The target was a protein from Thalassobacillus, annotated as transposase InsO and inactivated derivatives; the chain used here may be a single domain of it.

Target sequence: MRNRIWELYEAFDHRFGYRRIQDELIRQDQWKVNHKKVYRLMDEMNLKAKIRRKRSTKLRMKKVMKPYIADNVLEQNFQAEKPNEKWVTDITYIIVGQEHRYLSTIMDLYTKEIIAYQISDSYDLTFVLDTVKEAVHKEKDAMGPPILHSDRGAQYTSEDYHNILADHHITPSMSGKGNCFDNACIESFFSHLKVEALYYYPIADIDEAQRITEEYIYFYNHQRAQRKLNRLTPVEYRNQAVA

The binder was a 63-residue miniprotein with three helices.

Starting sequence: GFHMSEKEMIKEALKMIDSLDAYYQREMSDEEIEEILNKVKEMYDEGSSNKEIMSYIIQYAQR

Predicted starting complex, target first:
Amino acid sequence: MRNRIWELYEAFDHRFGYRRIQDELIRQDQWKVNHKKVYRLMDEMNLKAKIRRKRSTKLRMKKVMKPYIADNVLEQNFQAEKPNEKWVTDITYIIVGQEHRYLSTIMDLYTKEIIAYQISDSYDLTFVLDTVKEAVHKEKDAMGPPILHSDRGAQYTSEDYHNILADHHITPSMSGKGNCFDNACIESFFSHLKVEALYYYPIADIDEAQRITEEYIYFYNHQRAQRKLNRLTPVEYRNQAVA
Amino acid sequence: GFHMSEKEMIKEALKMIDSLDAYYQREMSDEEIEEILNKVKEMYDEGSSNKEIMSYIIQYAQR
């Protein structure tokens, strides 16, 4: 067991604490082990996960945005019952020194999978449309047209965005006056990307940050088991659902 | 390009501030955020580009 704990800890670049190591021991090695035993063994071996900063960006955003968003903001969980029923999209910034790039993503709300992403040095419409095209291409054999949820960003209100969604039978959904959808899953993904991959160690340049982002998305989809997915990765959870 | 409203620009500015806080492993104060947003509103009203506004925010975080 100790050797296997060490192997898992090394294989995932020290990112996994005892709860995730337990999850991997159960799912990969089919061991019946409780988290207290895994915690004790890791503590004895001096194995600790990389330090994570817990950020309450959602609460800070609500406080600052309150004068700009009417007093009707209620947080609601957005639940999907199958793959490709509900997608969420958003944009974040990747920063190194004086440089930055934009990351557009589409997440499936059932599997929590990042099904498409695009990275651009320009804040324009092109990379957002390309993100939608990538998601549609990847999911072309899936049943049912999805709902694609976004904020009221200028990219998502554009005619070209609505035209591409209509062409692929995708129903747009937006945060509205008196209507607020919870984007917590995609915001959590962005936070984990920055804390776990991008800014834990110094990064030489923006091109390295882009490579790390691409590698992290693969890790997140294929290797990062989540308790809310019954200790499966997003891809495994999807494969189970379509099997 | 496409045109942003002031509300959309403020939202993007807050996203940039959040990303800078993650990059520098810091948390800007409410006073710092207010100062940034007041300048962003001024730059927006003067017709500054999105790129110019984002560059201002990045430079602010490096002070």

The site on the target combined a helical stretch from T57 to Y68, strands bearing D90, Y93, I95 and Y102, and nearby residues including Y123, D151, K194 and Y199. The binder lay against it mainly through its first helix. All structures and binding effects described here were inferred by computation, and none was observed experimentally. Each mutant was compared with the parent sequence, meaning the best design up to that point.

## Mutant 1: S19T

In the prediction, S19T appeared to have no effect on binding. The serine, in the binder's first helix, had hydrogen-bonded to the target's K194 and Y93 backbone while resting against Y93 and I95. Threonine lost the backbone bond, kept the other contacts and added packing against K194, apparently an even exchange. The parent sequence was retained.

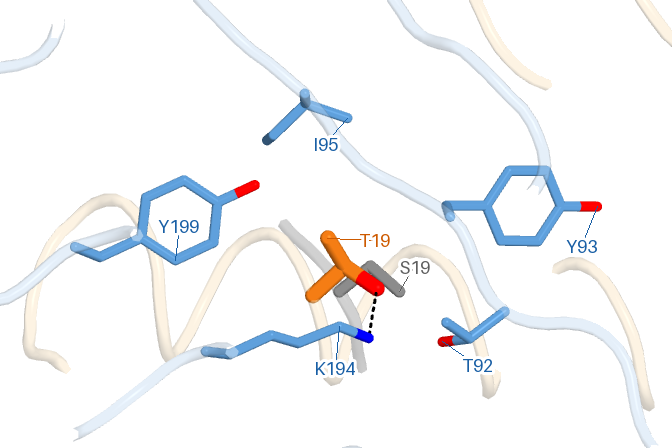
Binder replacement S19T near target Y93, I95 and K194, with the old side chain in gray, the new one in orange and target residues in blue. In every panel, a dashed line is a polar contact in that particular model; the text counts only contacts that most of the models share.

## Mutant 2: S19D

For predicted binding, S19D was severely detrimental and was discarded. No reliable complex could be modelled. Although aspartate might in principle pair with the target's K194, it probably brought a poorly solvated charge against Y93 and I95, where the neutral hydroxyls of serine and threonine had both been accommodated.

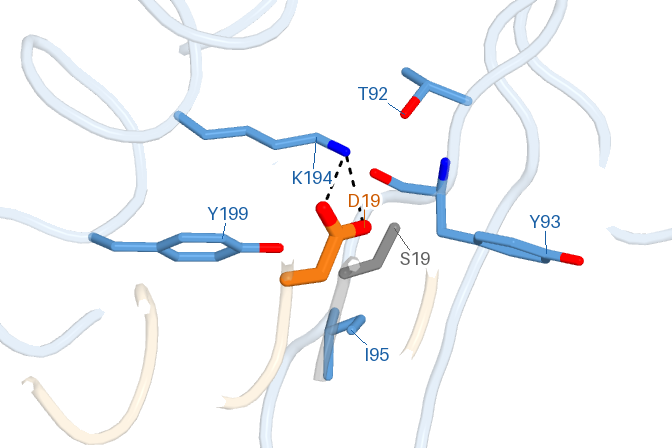
S19D on the binder, beside target Y93, I95 and K194.

## Mutant 3: N50H

The N50H mutant was predicted to bind more strongly than the parent sequence, and took its place. Asparagine, in the binder's third helix, had only grazed the target's Y123. Histidine packed against Y93, Y102 and Y123 and hydrogen-bonded to Y93. A flat ring with polar nitrogens plausibly suited this tyrosine cluster, which offers both aromatic surfaces and hydroxyl groups.

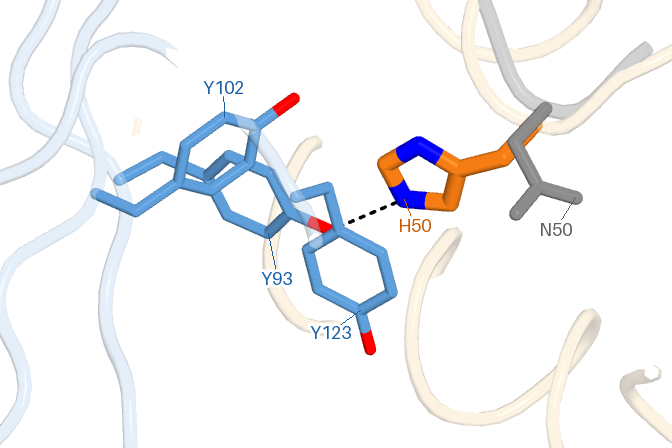
N50H among target Y93, Y102 and Y123, with the old binder superimposed on the new pose.

## Mutant 4: M16D/I17T

If the binder took on M16D/I17T, its engagement with the target was expected to be greatly impaired, so neither replacement was kept. The mutant had no dependable pose. In the binder's first helix, M16 had lain against the target's Y93, I95 and H100, whereas I17 scarcely reached R60. A carboxylate on that largely nonpolar patch was the likelier cause, though the two replacements were not separated.

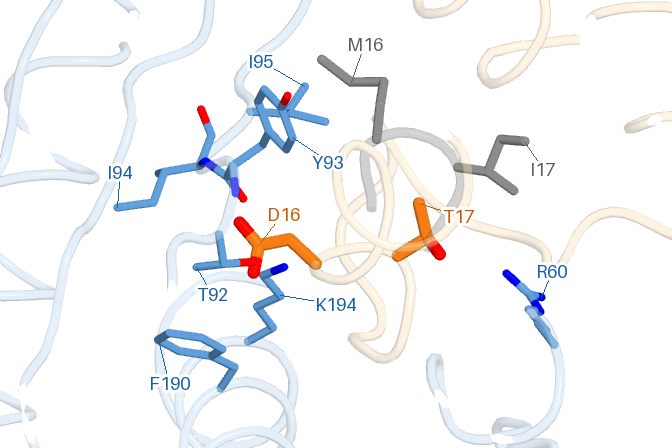
M16D/I17T, superimposed on the earlier design's pose, near target R60, Y93 and I95.

## Mutant 5: F2Y/K15R/Q62E

With F2Y/K15R/Q62E, the models suggested, the binder might well bind less avidly, and the parent sequence stood. At the binder's N-terminus, tyrosine gained a hydrogen bond to the target's Q155 but lost phenylalanine's packing against D124 and L125. Binder R15 reproduced the lysine's salt bridges to target D90 and D151, and binder E62 still hydrogen-bonded to target Q98. The lost packing offered a possible explanation, without isolating F2Y.

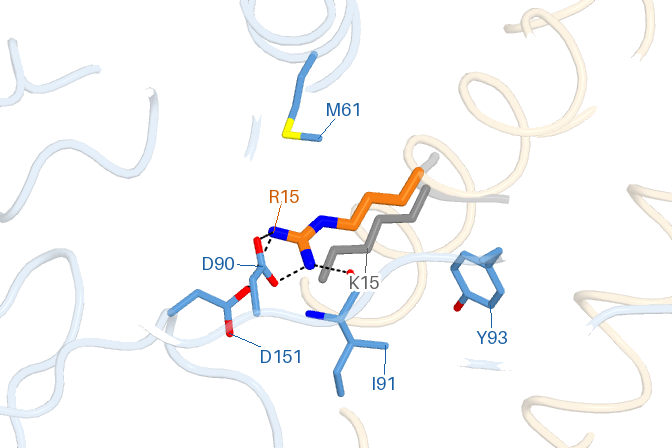
K15R on the binder, with target D90, I91, Y93 and D151.

## Mutant 6: R26I

R26I appeared to impair modelled binding and was dropped. The arginine, in the loop after the binder's first helix, had sat near the like-charged R20 of the target; isoleucine made no persistent contact. Removing a repulsion would ordinarily help. Polar contacts shifted elsewhere, with binder D30 changing its partner from target K63 to R60, but the contacts did not clearly explain the decline.

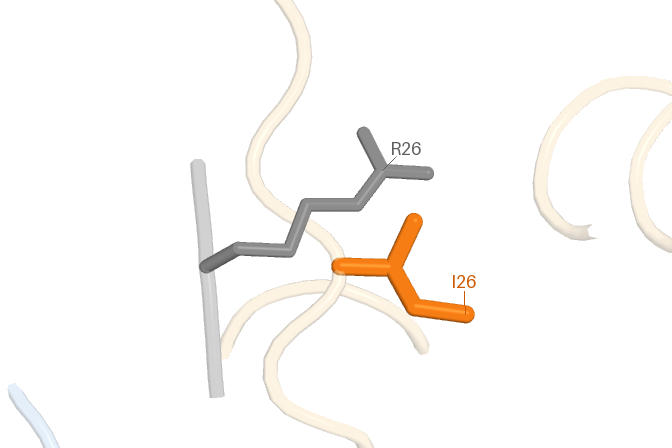
R26I, with the old binder superimposed on the new pose and no target residue near enough to be drawn.

## Mutant 7: Y23Q/Q25T/H50I

For computed binding, Y23Q/Q25T/H50I was highly detrimental and was rejected. No convincing complex emerged. Binder Y23, at the end of the first helix, had covered the target's R19, I95, V96, G97 and Y199 and hydrogen-bonded to the G97 backbone. Binder Q25 had bonded to the backbone of target Y199, and binder H50 had occupied the tyrosine cluster. Losing two well-packed rings together was probably costly, but the blame could not be apportioned.

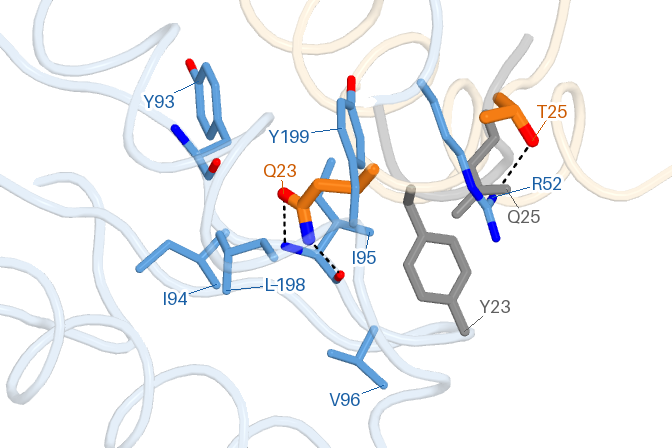
Y23Q/Q25T on the binder, near target I95, V96 and Y199.

## Mutant 8: D30Y/H50K

The D30Y/H50K mutant was computed to bind less strongly than the parent sequence, which was kept. In the binder's second helix, D30Y traded salt bridges with the target's R55 and K63 for packing against R60 and V64. Binder K50 hydrogen-bonded to target Y93 and Y102 but packed only against Y123. A flexible chain may have filled the cluster less well than a ring, although the lost salt bridges could also have mattered.

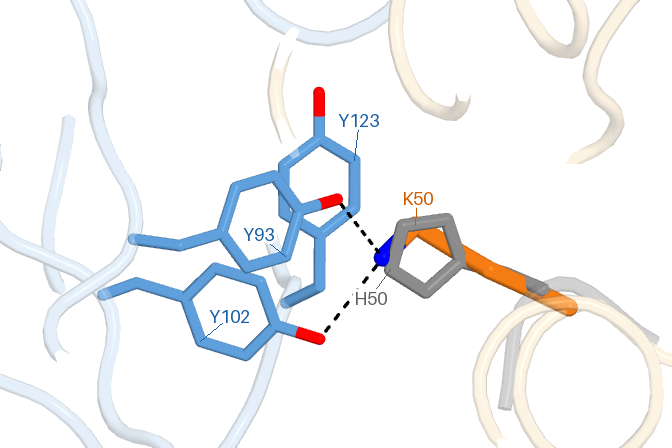
H50K on the binder, facing target Y93, Y102 and Y123.

## Mutant 9: A22S

If the binder acquired A22S, its modelled engagement would likely be preserved. Late in the binder's first helix, serine rested against the target's K194 and Y199 just as alanine had. The added hydroxyl found no hydrogen-bonding partner on the target, and the parent sequence remained unchanged.

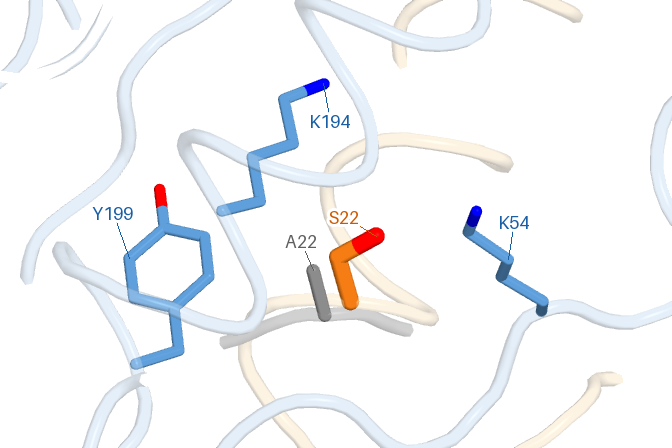
A22S on the binder, next to target K54, K194 and Y199.

## Mutant 10: E12V/Y23V/H50M

With E12V/Y23V/H50M, the binder was predicted to bind less avidly, and the mutant was set aside. Binder E12, in the first helix, had hydrogen-bonded to the target's Y93 and Y123; valine merely touched Y123. Binder V23 kept only target Y199 from the tyrosine's broad footprint, and binder M50 kept only target Y123. Binder K15 and S19 also lost their bonds to the target's backbone. Together, the nonpolar substitutes seemed to sacrifice both hydrogen bonding and packing.

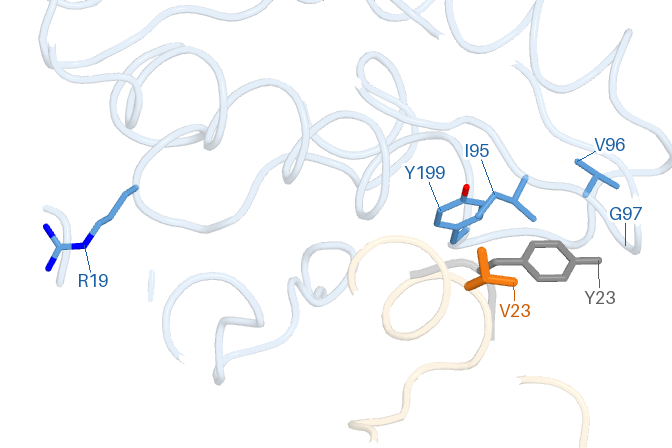
Y23V on the binder, with target R19, I95, V96, G97 and Y199.

## Mutant 11: K7A/D21E

K7A/D21E appeared to improve predicted binding and became the parent sequence. Both replacements lay in the binder's first helix. Alanine gave up the lysine's hydrogen bond to the backbone of target Y68 but still packed against that residue, and the binder's E6 now hydrogen-bonded to it. Binder E21 kept the aspartate's salt bridge with target R60 and also reached R55, while binder E27 and D30 each lost a salt bridge. Longer reach or better helix formation, which both new residues favor, may have contributed; neither replacement was tested alone.

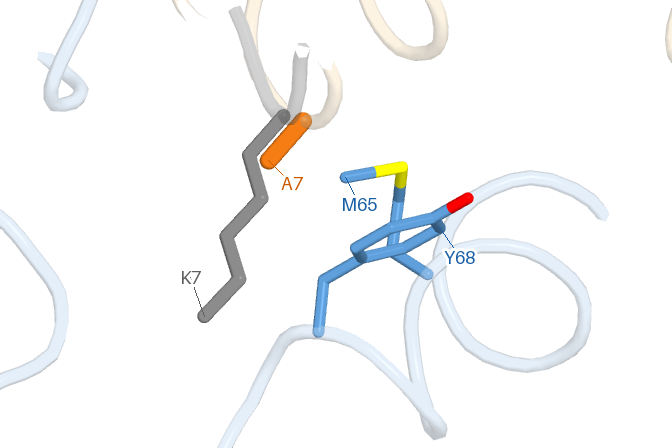
K7A on the binder, beside target M65 and Y68.

## Mutant 12: E12L/M16A

For modelled binding, E12L/M16A was detrimental and was not adopted. Binder L12 packed against the target's Y93 and Y123 but could not hydrogen-bond to them as glutamate had. Binder A16 touched only target Y93, losing the methionine's contacts with I95 and H100. New hydrogen bonds from binder E8 apparently did not offset these losses and that of the salt bridge between binder K15 and target D151.

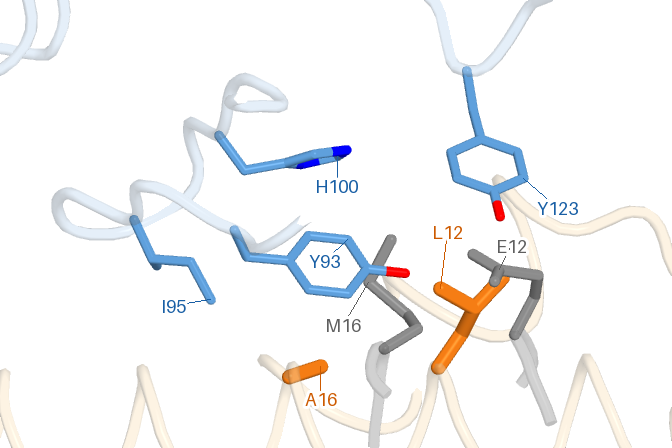
E12L/M16A on the binder, with target Y93, I95, H100 and Y123.

## Mutant 13: L20I/Q59E

The L20I/Q59E mutant was expected to bind about as strongly as the parent sequence, which stayed in place. In the binder's first helix, isoleucine met the target's I95 as leucine had, suggesting that either aliphatic shape would serve. In its third helix, E59 remained at the margin of target Q98, like the glutamine before it.

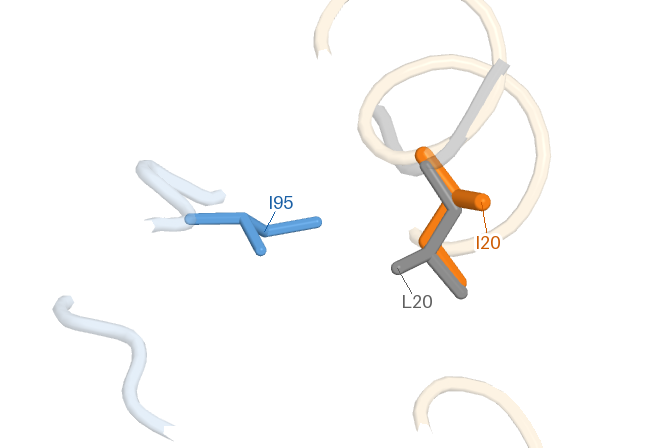
L20I on the binder, against target I95.

## Mutant 14: E6A/E12F

If the binder carried E6A/E12F, its engagement was predicted to be drastically impaired, and the pair was discarded. No trustworthy pose was obtained. The replacements removed the hydrogen-bonding groups through which binder E6 met target Y68 and binder E12 met target Y93 and Y123. Phenylalanine may also have crowded the tyrosine cluster, though its effect was not isolated.

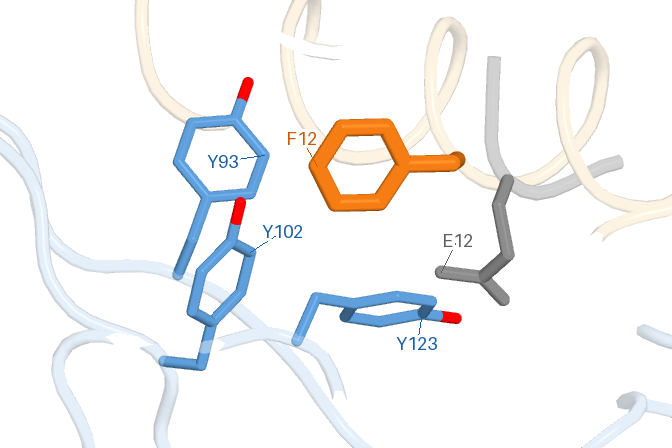
E12F on the binder, near target Y93, Y102 and Y123.

## Mutant 15: S19T/Q25K/I33V

With S19T/Q25K/I33V, the modelled binder might well bind just as before, so the parent sequence was retained. Binder T19 again exchanged the bond to the target's Y93 backbone for packing against K194. In the binder's loop, K25 kept the bond to the backbone of target Y199 and added a backbone bond and packing at Y200. In the second helix, V33 still lay against target R60. Minor packing losses at binder K11 and A22 may have balanced the gains.

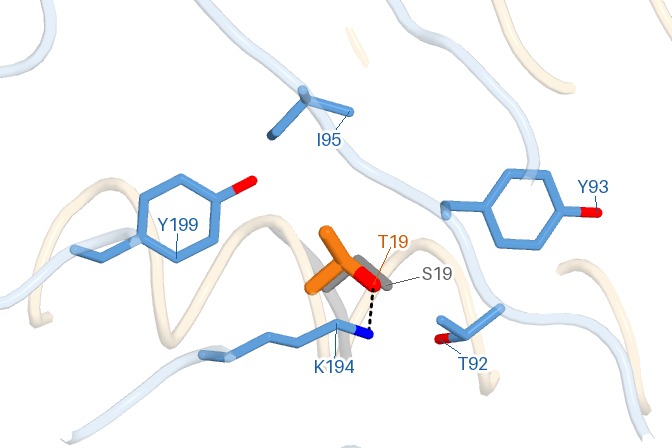
S19T on the binder, with target T92, Y93, I95, K194 and Y199.

## Mutant 16: E12W/K15E

E12W/K15E appeared to impair computed binding severely and was rejected. The complex could not be modelled with confidence. Binder K15 had formed salt bridges with the target's D90 and D151 and a hydrogen bond to the I91 backbone, so glutamate there would probably be repelled. Tryptophan simultaneously put a bulky ring where binder E12 had bonded to two target tyrosines. Either change might have sufficed.

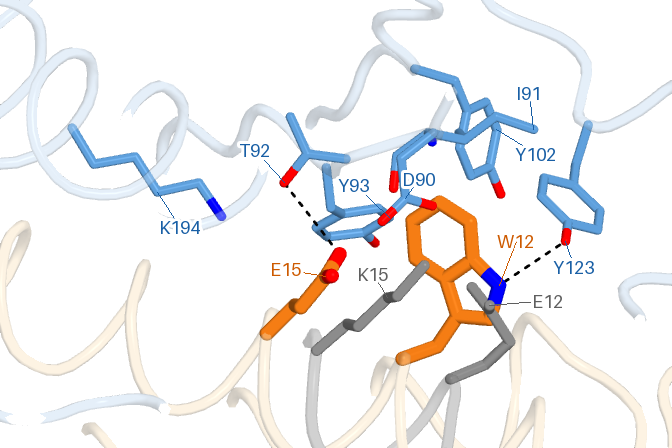
E12W/K15E on the binder, near target D90, I91, Y93 and Y123.

## Mutant 17: E8N/Q59E/Q62R

For predicted binding, E8N/Q59E/Q62R was beneficial, and the mutant became the parent sequence. In the binder's first helix, N8 kept the packing against target A154 and added a hydrogen bond to the R152 backbone. In the third helix, R62 still packed against target Q98 but lost the glutamine's hydrogen bond to it, while E59 gained one. Q59E had made no such bond in mutant 13, so its role seemed to depend on context. No single replacement could be credited.

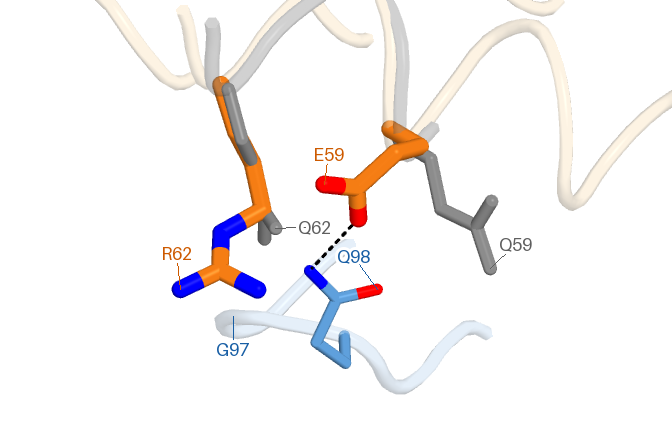
Q59E/Q62R on the binder, beside target G97 and Q98.

## Mutant 18: Q25K/R26K/S55D

The Q25K/R26K/S55D mutant was predicted to bind about as strongly as the parent sequence and did not displace it. Binder K25 again hydrogen-bonded to the backbone of target Y199 and Y200, while binder K26, like arginine, had no lasting target contact. In the third helix, D55 only brushed target H100, and R62 lost its packing against target Q98. These peripheral changes apparently mattered little overall.

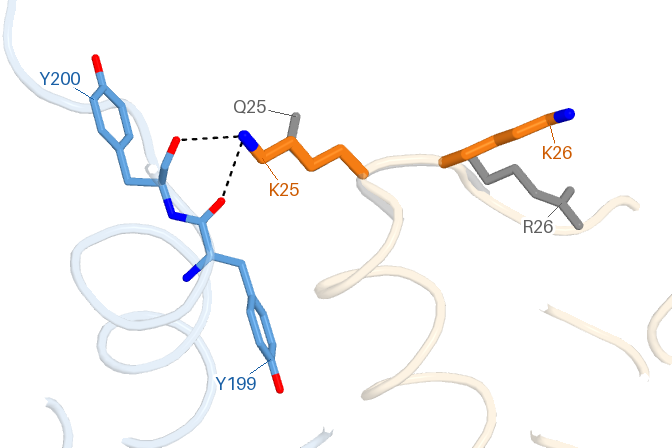
Q25K/R26K on the binder, near target Y199 and Y200.

## The resulting design

The best design was mutant 17, which had accumulated K7A, E8N, D21E, N50H, Q59E and Q62R. Its interface was modelled with confidence, and its predicted binding was far better than that of the starting design.

Final sequence: GFHMSEANMIKEALKMIDSLEAYYQREMSDEEIEEILNKVKEMYDEGSSHKEIMSYIIEYARR

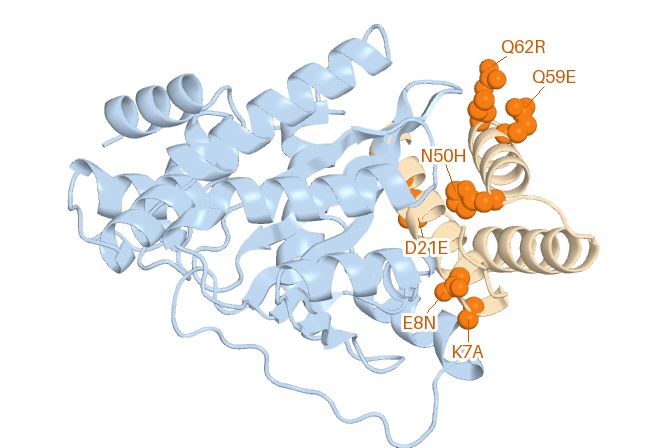
The final complex, with the target in pale blue, the binder in pale orange and side chains that differ from the start as orange spheres.

The predictions favored an interface carried by the binder's first helix. They favored glutamate at binder position 12 for the target's Y93 and Y123, a positive side chain at 15 for D90 and D151, a long nonpolar one at 16 for Y93, I95 and H100, a small neutral hydroxyl at 19, and tyrosine at 23 across I95 to G97. Apart from position 19, these preferences rested on combined replacements. Histidine at binder position 50, set among three target tyrosines, was the only improvement traced to a single replacement.

Around this core, the favored design placed binder F2 against target Y123 to L125, binder E21 against target R60, and binder N8 and E59 in hydrogen bonds with the target's R152 backbone and Q98. Binder positions 20, 22, 25 and 33 tolerated the modest changes tried. The predictions argued against negative charge at binder positions 15, 16 and 19, nonpolar or bulky residues at 12, isoleucine at 26, and loss of the rings at 23 and 50.